# Designing a minibinder against RcdA

The target is RcdA, the regulator of CtrA degradation from Alphaproteobacteria.

Target sequence: MTRKEISENEPVDARFLNKSYQEAMALTQDVAHYFEEQYAQPHNYRSEAGDEIFYASESLRISSCLMHVMSWFLVQKGVAAGEITREEAGAPKMRLGAKKICLVDVDPTKGNLPTALMHFLEKSQNLYRQVARMDRMVYGEIEDMDTNPVHQLMDRIQKNDGLD

Starting binder: MKFSPLDSDPTSIRELIEYLIEFSEEADDRVDNFPHYDPPDLIPDFITFLKRVLRAMAREKKK

Predicted complex (target, then binder):
């Protein structure tokens, strides 16, 4: 199929990468500002004991999403700067991680969250999903265990329509 | 594991990557084990962490 699948996944345009990186930084700045405002007004997030715990848990999830996203972008910038080899960047630790933690849907039975926090959670998870797509494009990863040799990253977008 | 594993500010992209990976693993652990950790004081930690990351990445951008 491909000659050097692991080493040859460099199709991501540097300008596209930089634009997505700037969007991630802007979201991180907005989230940090929001947390600062909420800390200055503790009644906004401490109105109910259960809501306070739920607020903290989802705030951690937002932070985890953004940390993984920013780490991923930094790895790609490290490759472009010659600080990290493409082989190192493909190592599992360097790839986008913690999908099961980052992409947990909010559980409405645990309590109520401020509308702004819900928006930031949605934005963070959408950004995470966007980066997950880029990661698969860059590294040509085989996406399922249905085995093997016909997997093409772009061709897999329509896999559900062509049920095996 | 702690949120602040660095002894000093990162001086290279590689150090910053290692810093972020370690913090990501700590955050993942706290999400997984919540609410075992004490939740009421987490907001200052989130603010401090995000600000440190933003500051470090802004320095790398200038280079």
């Amino acid at each position: 199929m491909t000659r050097k699948e692991i080493s040859e996944n460099e199709p991501v345009d540097a300008r596209f990468l930089n634009k997505s990186y700037q969007e991630a930084m802007a979201l991180t700045q907005d989230v940090a500002h929001y947390f600062e405002e909420q800390y200055a007004q503790p009644h906004n997030y401490r109105s109910e004991a259960g809501d306070e715990i739920f607020y903290a848990s989802e705030s951690l999830r937002i932070s985890s999403c953004l940390m993984h996203v920013m780490s991923w972008f930094l790895v790609q910038k490290g490759v472009a700067a010659g600080e990290i080899t493409r082989e190192e960047a493909g190592a599992p630790k360097m790839r986008l991680g913690a999908k099961k933690i980052c992409l947990v849907d909010v559980d409405p039975t645990k309590g109520n969250l401020p509308t702004a926090l819900m928006h930031f959670l949605e934005k963070s998870q959408n950004l995470y999903r966007q980066v997950a797509r880029m990661d698969r494009m860059v590294y040509g990863e085989i996406e399922d265990m249905d085995t093997n040799p016909v997997h093409q990253l772009m061709d897999r977008i329509q896999k559900n329509d062509g049920l095996d | 594991m702690k949120f602040s594993p660095l002894d000093s500010d990162p001086t290279s992209i590689r150090e910053l990557i290692e810093y972020l990976i370690e913090f990501s693993e700590e955050a993942d652990d706290r999400v997984d084990n919540f609410p075992h950790y004490d939740p009421p004081d987490l907001i200052p930690d989130f603010i401090t962490f995000l600000k440190r990351v933003l500051r470090a990445m802004a320095r790398e951008k200038k280079k």

Nobody has measured binding here: every structure and effect below comes from computational prediction.

## The central faces of the two helices

The first mutant combines L16->Y in binder helix 1 with F46->S and I47->L in helix 2. Predicted binding is essentially unchanged, so the starting sequence remains the working design. Y16 only grazes target L74, which the leucine packed against, and S46 gives up the phenylalanine's contact with target F35. L47 keeps target F35 and E36 and adds A32. The large ring at 46 seems dispensable, although the other replacements could mask its loss.

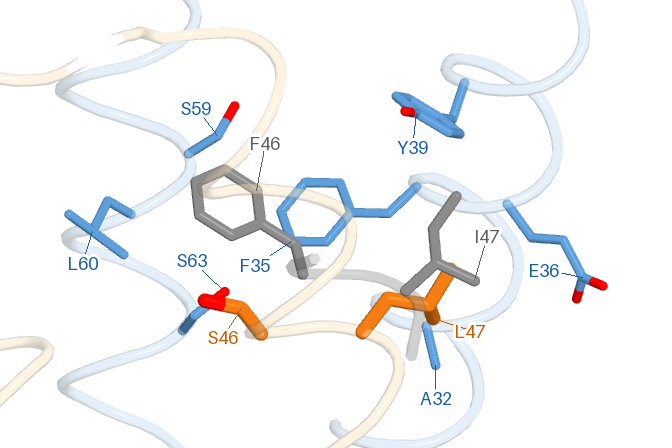
F46->S and I47->L near target F35, E36 and S63, with old side chains in gray, new ones in orange and target residues in blue. In every panel, a dashed line is a polar contact in that particular model; a bond that most other predictions lack is treated as absent in the text.

L20->H, in helix 1, is predicted to weaken binding and is dropped. The leucine rests against target S71, in a stretch that also presents M67, M70 and L74. With histidine, the complex cannot be placed reliably. A polar ring may suit these largely greasy surroundings poorly.

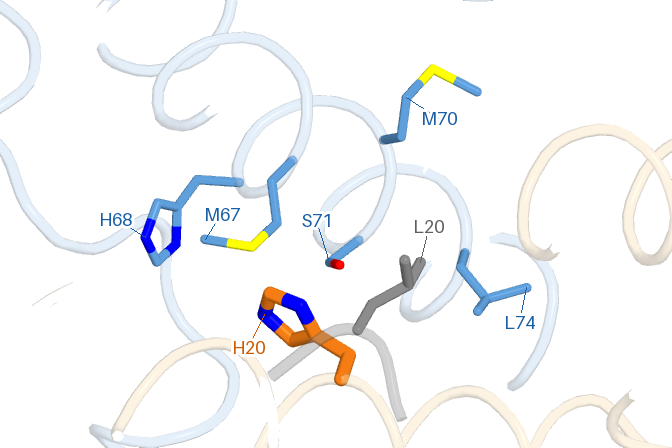
L20->H beside target M67, S71 and L74.

## The turn between the helices and its neighbors

For F34->A, at the end of helix 1, the predicted effect is positive, and this becomes the working design. The phenylalanine lay across target I53, A56 and S57, whereas alanine reaches only S57. Elsewhere, binder I13, L50 and M57 pick up target K77, M67 and M25, respectively. Perhaps removing the bulky ring lets the helices settle better, since the local contacts alone do not explain the gain.

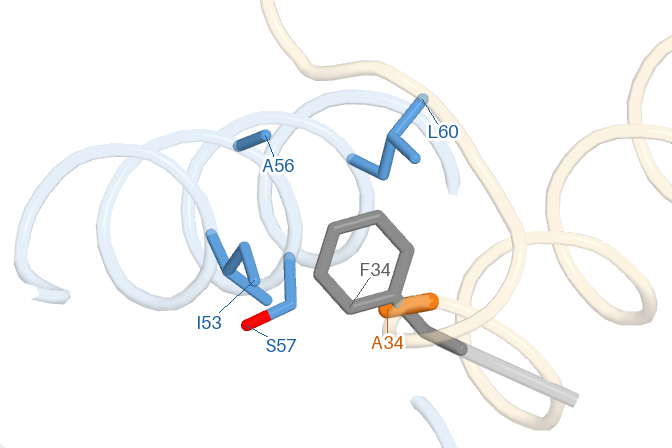
F34->A next to target I53, A56 and S57.

P44->V, early in helix 2, is predicted to be tolerated, without a gain, and is not kept. Proline touched target Y39, while valine touches E36 in a shifted pose. Helix 1 gains contacts with target I84 and M94 but loses others with L74 and K77, a trade that may roughly cancel out.

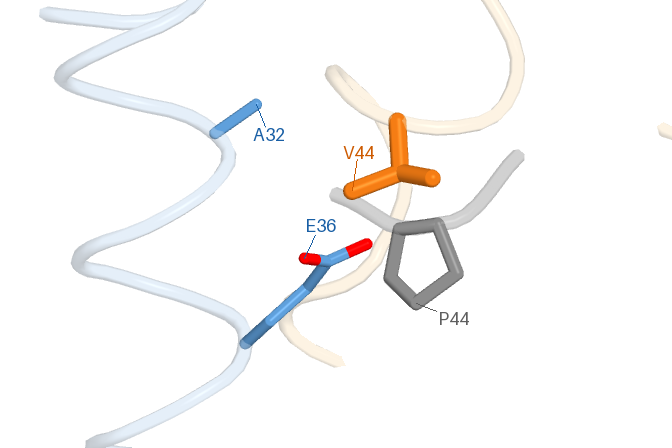
P44->V near target A32 and E36, with the old binder overlaid on the new pose.

The next mutant pairs L20->H with P40->R and I43->E, both near the start of helix 2. It is predicted to bind worse and is set aside. R40 forms a salt bridge with target E52, where proline barely reached Y39, and E43 exchanges packing on target Y39 for a salt bridge with R46. H20 hydrogen-bonds to the backbone of target M67 and still touches S71, but loses leucine's packing on M67 and M70. Given its earlier showing alone, histidine is the likeliest culprit.

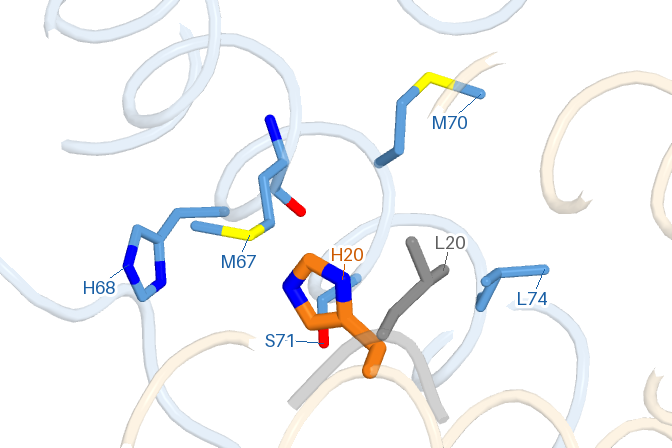
L20->H among target M67, M70 and S71.

## The polar contacts of helix 1

Together, R14->F, A27->L and D28->H are predicted to be severely damaging, and none is retained. In the working design, binder R14 hydrogen-bonds to the backbone of target E83 and forms a salt bridge with E88. Binder D28 hydrogen-bonds to target S64 and H68, with A27 just brushing S64. The mutant has no trustworthy pose. Disturbing both polar anchors while enlarging residue 27 could explain this, but the blame cannot be divided.

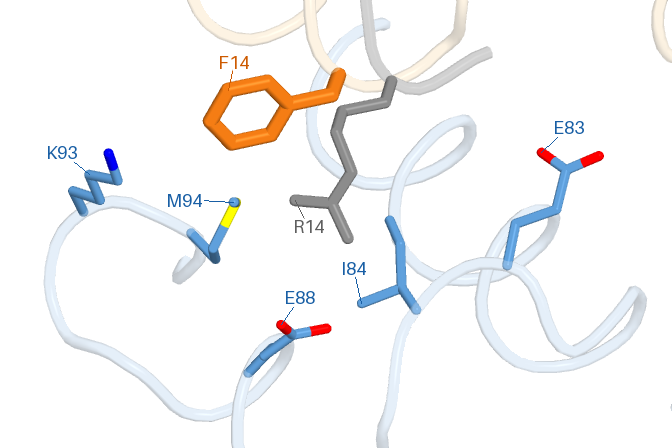
R14->F near target E83, I84 and E88.

## Helix 2 and the groove it shares with helix 1

I43->E, F46->A and M57->F, all in helix 2, are jointly predicted to strengthen binding, and all three enter the working design. E43 keeps the isoleucine's contact with target Y39 and adds Y45 and Y55. A46 still touches target F35, trades M67 for S59 and L60, and hydrogen-bonds through its backbone to S63. F57 meets the same target residues as the methionine: Y21, M25, M70 and L74. Plausibly the small alanine lets the helix approach closely while the rigid ring fills a hydrophobic patch, but no replacement can claim the credit alone.

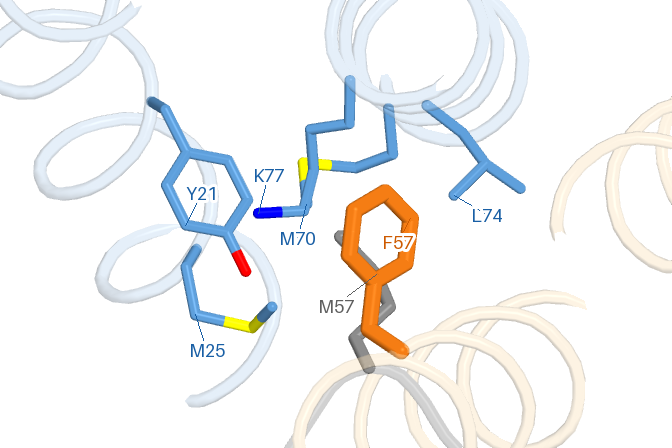
M57->F against target Y21, M25, M70 and L74.

On this new background, L20->H is predicted to weaken binding sharply and is rejected. The leucine now packs against target S71 and L74, and histidine again leaves no dependable pose. The changes in helix 2 do not appear to make a polar ring acceptable in helix 1.

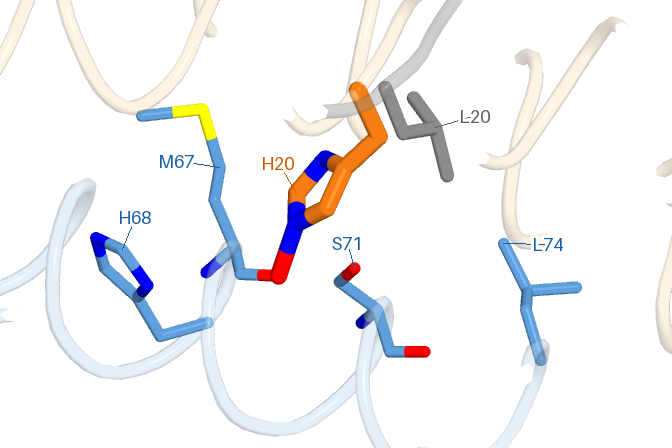
L20->H near target S71 and L74.

The predicted effect of L54->R, late in helix 2, is strongly negative, so leucine stays. It packs on target T28 and Q29, whereas arginine leaves T28, lies along Q29 and A32, and forms a salt bridge with E36. That ion pair apparently cannot compensate for losing a compact nonpolar side chain, perhaps because binder K51 already pairs with the same glutamate.

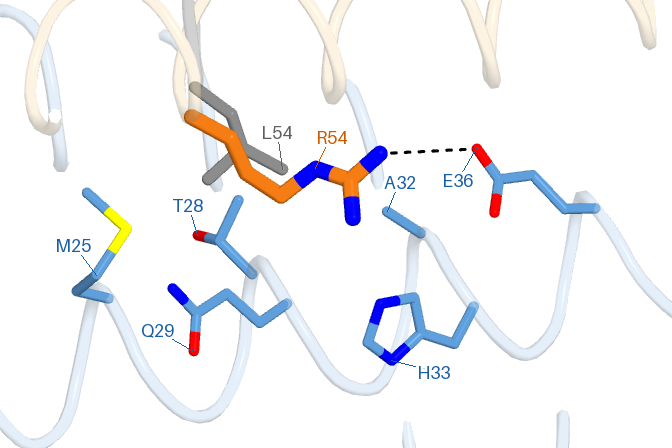
L54->R alongside target T28, Q29, A32 and E36.

With V31->G, near the end of helix 1, the binder is predicted to bind much worse, and the replacement is discarded. Valine contacts target L60, R61 and I101, while glycine only skims S57 and L60. Its binder neighbors suffer too: R30 loses target L60 and D32 loses I101. Glycine probably leaves a gap and may also loosen the helix.

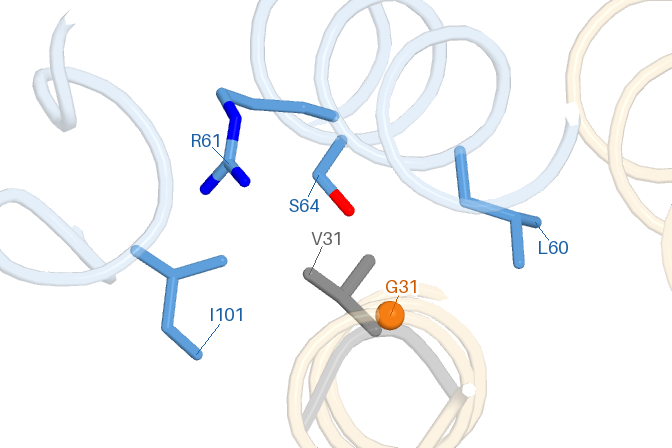
V31->G beside target L60, R61 and I101.

E43->Y is predicted to be neutral, and the working design keeps glutamate. Glutamate lies against target Y39, Y45 and Y55. Tyrosine retains Y39 and Y55, adds F35, Q38 and S59, and hydrogen-bonds to the F35 backbone. This site seems to accommodate quite different side chains, and a broader footprint brings no predicted benefit.

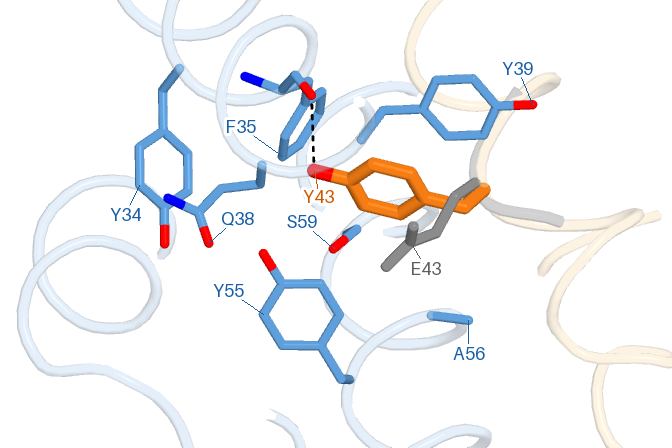
E43->Y among target F35, Q38, Y39 and Y55.

Combining A27->D and R30->N in helix 1 with I47->L in helix 2 is predicted to be highly damaging, and the mutant is abandoned. Beforehand, binder A27 sits against target S64, R30 against L60, and I47 against F35, E36 and Y39. Afterwards the pose is too uncertain to read. Since I47->L appeared in an earlier neutral mutant, suspicion falls on helix 1, where aspartate would put a charge into a close contact and asparagine may be too short to cover target L60.

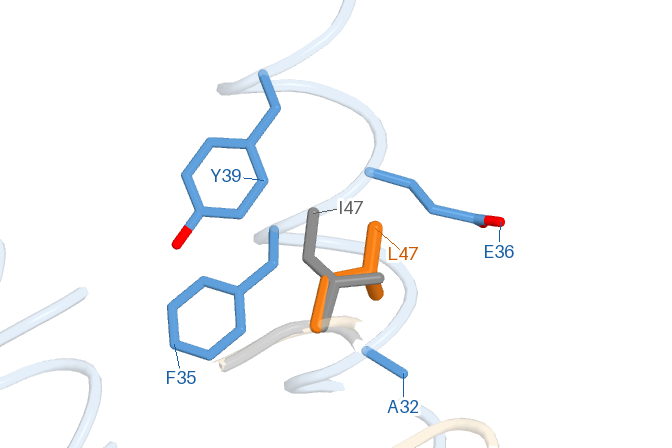
I47->L near target A32, F35, E36 and Y39.

A mutant carrying I21->L in helix 1 with E43->S and L50->P in helix 2 is predicted to bind worse and goes no further. Binder residue 21 exchanges packing on target M94 for a glancing contact with K93, and S43 scarcely reaches target Y39. Binder L50 was nestled among target T28, V31, A32, F35, S63 and L66, and proline loses T28 and L66. Proline also disrupts a helix's backbone hydrogen bonding, making it a reasonable suspect, though all three sites lose contact.

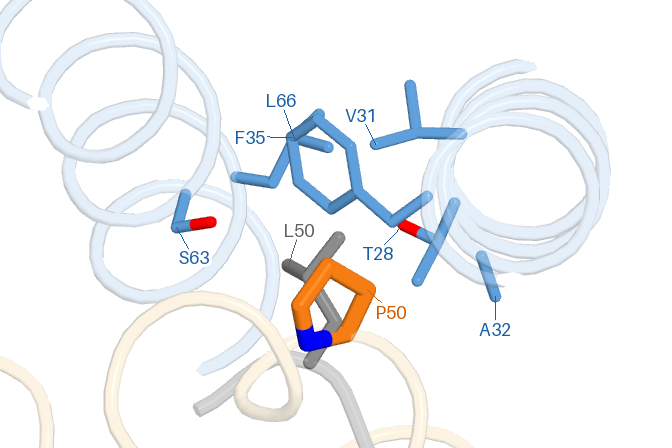
L50->P facing target T28, V31, F35 and L66.

## The start and middle of helix 2

P40->R on its own is predicted to be highly advantageous and joins the working design. Both proline and arginine barely reach target Y39, and the salt bridge to target E52 seen in the earlier combination is absent. Binder L20 even loosens its contact with target L74. The contacts do not account for this gain. Removing one of two consecutive prolines, or adding positive charge to an acidic stretch of the binder, might help, but both ideas are speculative.

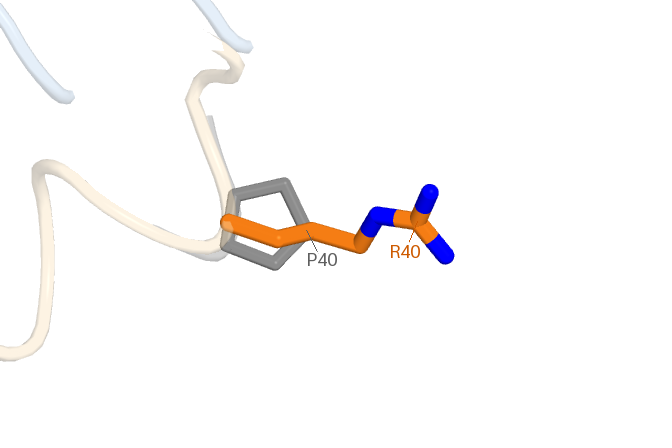
P40->R, with no target residue near enough to be drawn.

For D32->V in helix 1, together with L50->E and K51->T in helix 2, the predicted effect is strongly negative, and the working design stands. V32 touches target I101 just as aspartate did. E50 hydrogen-bonds to target S63 but loses T28 and L66, placing a carboxylate beside the target's nonpolar V31, A32 and F35. T51 forfeits lysine's salt bridge with target E36, and binder A46 loses its hydrogen bond to S63. Burying a charge and breaking an ion pair are both plausible costs.

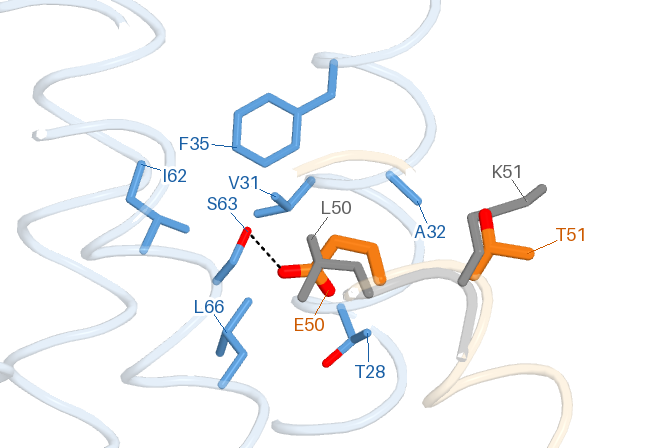
L50->E and K51->T near target V31, A32, F35 and S63.

## Along helix 1

L20->H, applied to the working design with R40, is predicted to weaken binding greatly and is not adopted. Here the leucine only lightly touches target M67, S71 and L74, while histidine packs on L74 and binder L16 gains that contact too. These contacts do not explain the drop. The cost may lie in shielding a polar ring from water, or in the binder's own packing.

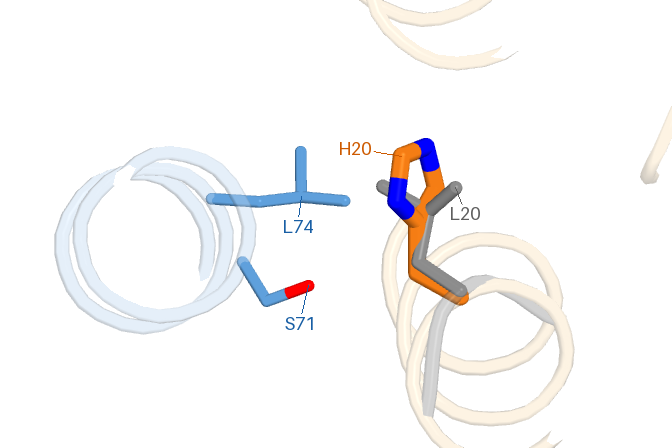
L20->H next to target S71 and L74.

S24->T is predicted to be tolerated, with no clear improvement, so serine remains. Both residues sit against target M67 and H68, although with threonine binder D28 stops packing on H68. There seems to be room for an extra methyl group but little reward for it.

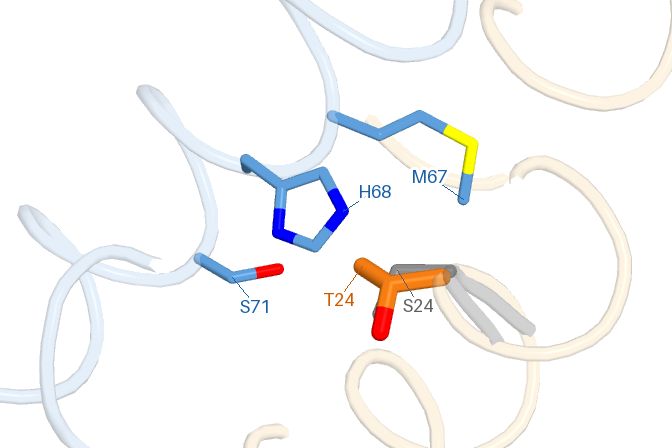
S24->T near target M67, H68 and S71.

R14->K, L20->H and S24->T together are predicted to bind far worse and are not carried forward. K14 preserves arginine's salt bridge with target E88 and its packing on I84, and still has a hydrogen bond to E83. T24 keeps target M67 and H68, and H20 again packs on L74. Elsewhere, binder E60 loses its salt bridge with target K77. Histidine alone gave a similarly large predicted loss, so this says little about lysine at 14.

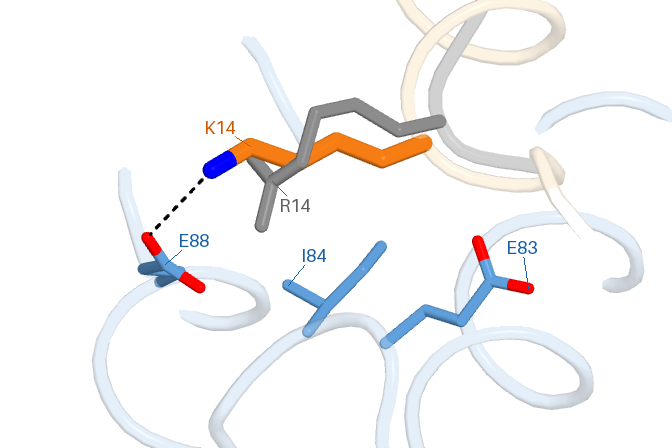
R14->K beside target E83, I84 and E88.

## The complete interface

The best design overall carries F34->A, P40->R, I43->E, F46->A and M57->F. It is predicted to bind far better than the starting binder, and its interface is modelled with confidence.

Final sequence: MKFSPLDSDPTSIRELIEYLIEFSEEADDRVDNAPHYDPRDLEPDAITFLKRVLRAFAREKKK

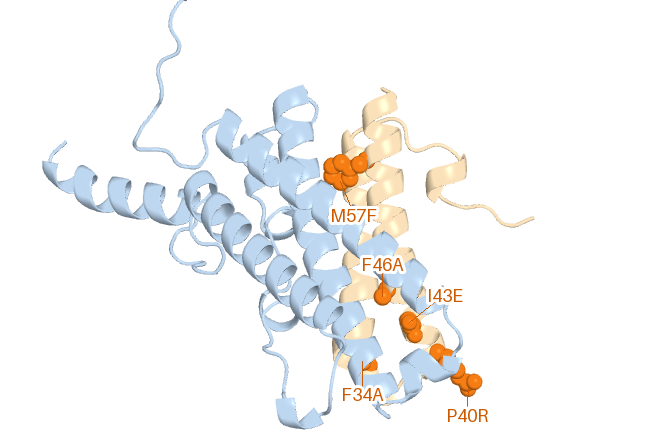
The final complex, with the target in pale blue, the binder in pale orange and side chains that differ from the start as orange spheres.

The predictions favor two helices with a nonpolar binding face. Single replacements give the clearest support for binder L20, V31 at the target's L60/I101 patch, and L54 against target T28 and Q29. Combined mutants also suggest keeping binder L50 in the pocket around target F35 and L66. Binder I13 and I17 cover target L74, and F57 fits against target Y21, M25 and M70.

The favored design holds polar partners around this core: binder R14 with target E83 and E88, D28 with S64 and H68, K51 with E36, and E60 with K77. None of these pairings is tested in isolation. Alanine is preferred to phenylalanine at binder position 34, and small residues also fit at 27 and 46. Arginine is favored over proline at 40 for reasons that remain unclear, while 24, 43 and 44 allow some variation.

The predictions argue against histidine at binder position 20, glycine at 31 and arginine at 54, and less directly against proline or glutamate at 50. On this target, a new salt bridge or hydrogen bond does not appear to be worth giving up a well-placed hydrophobic side chain.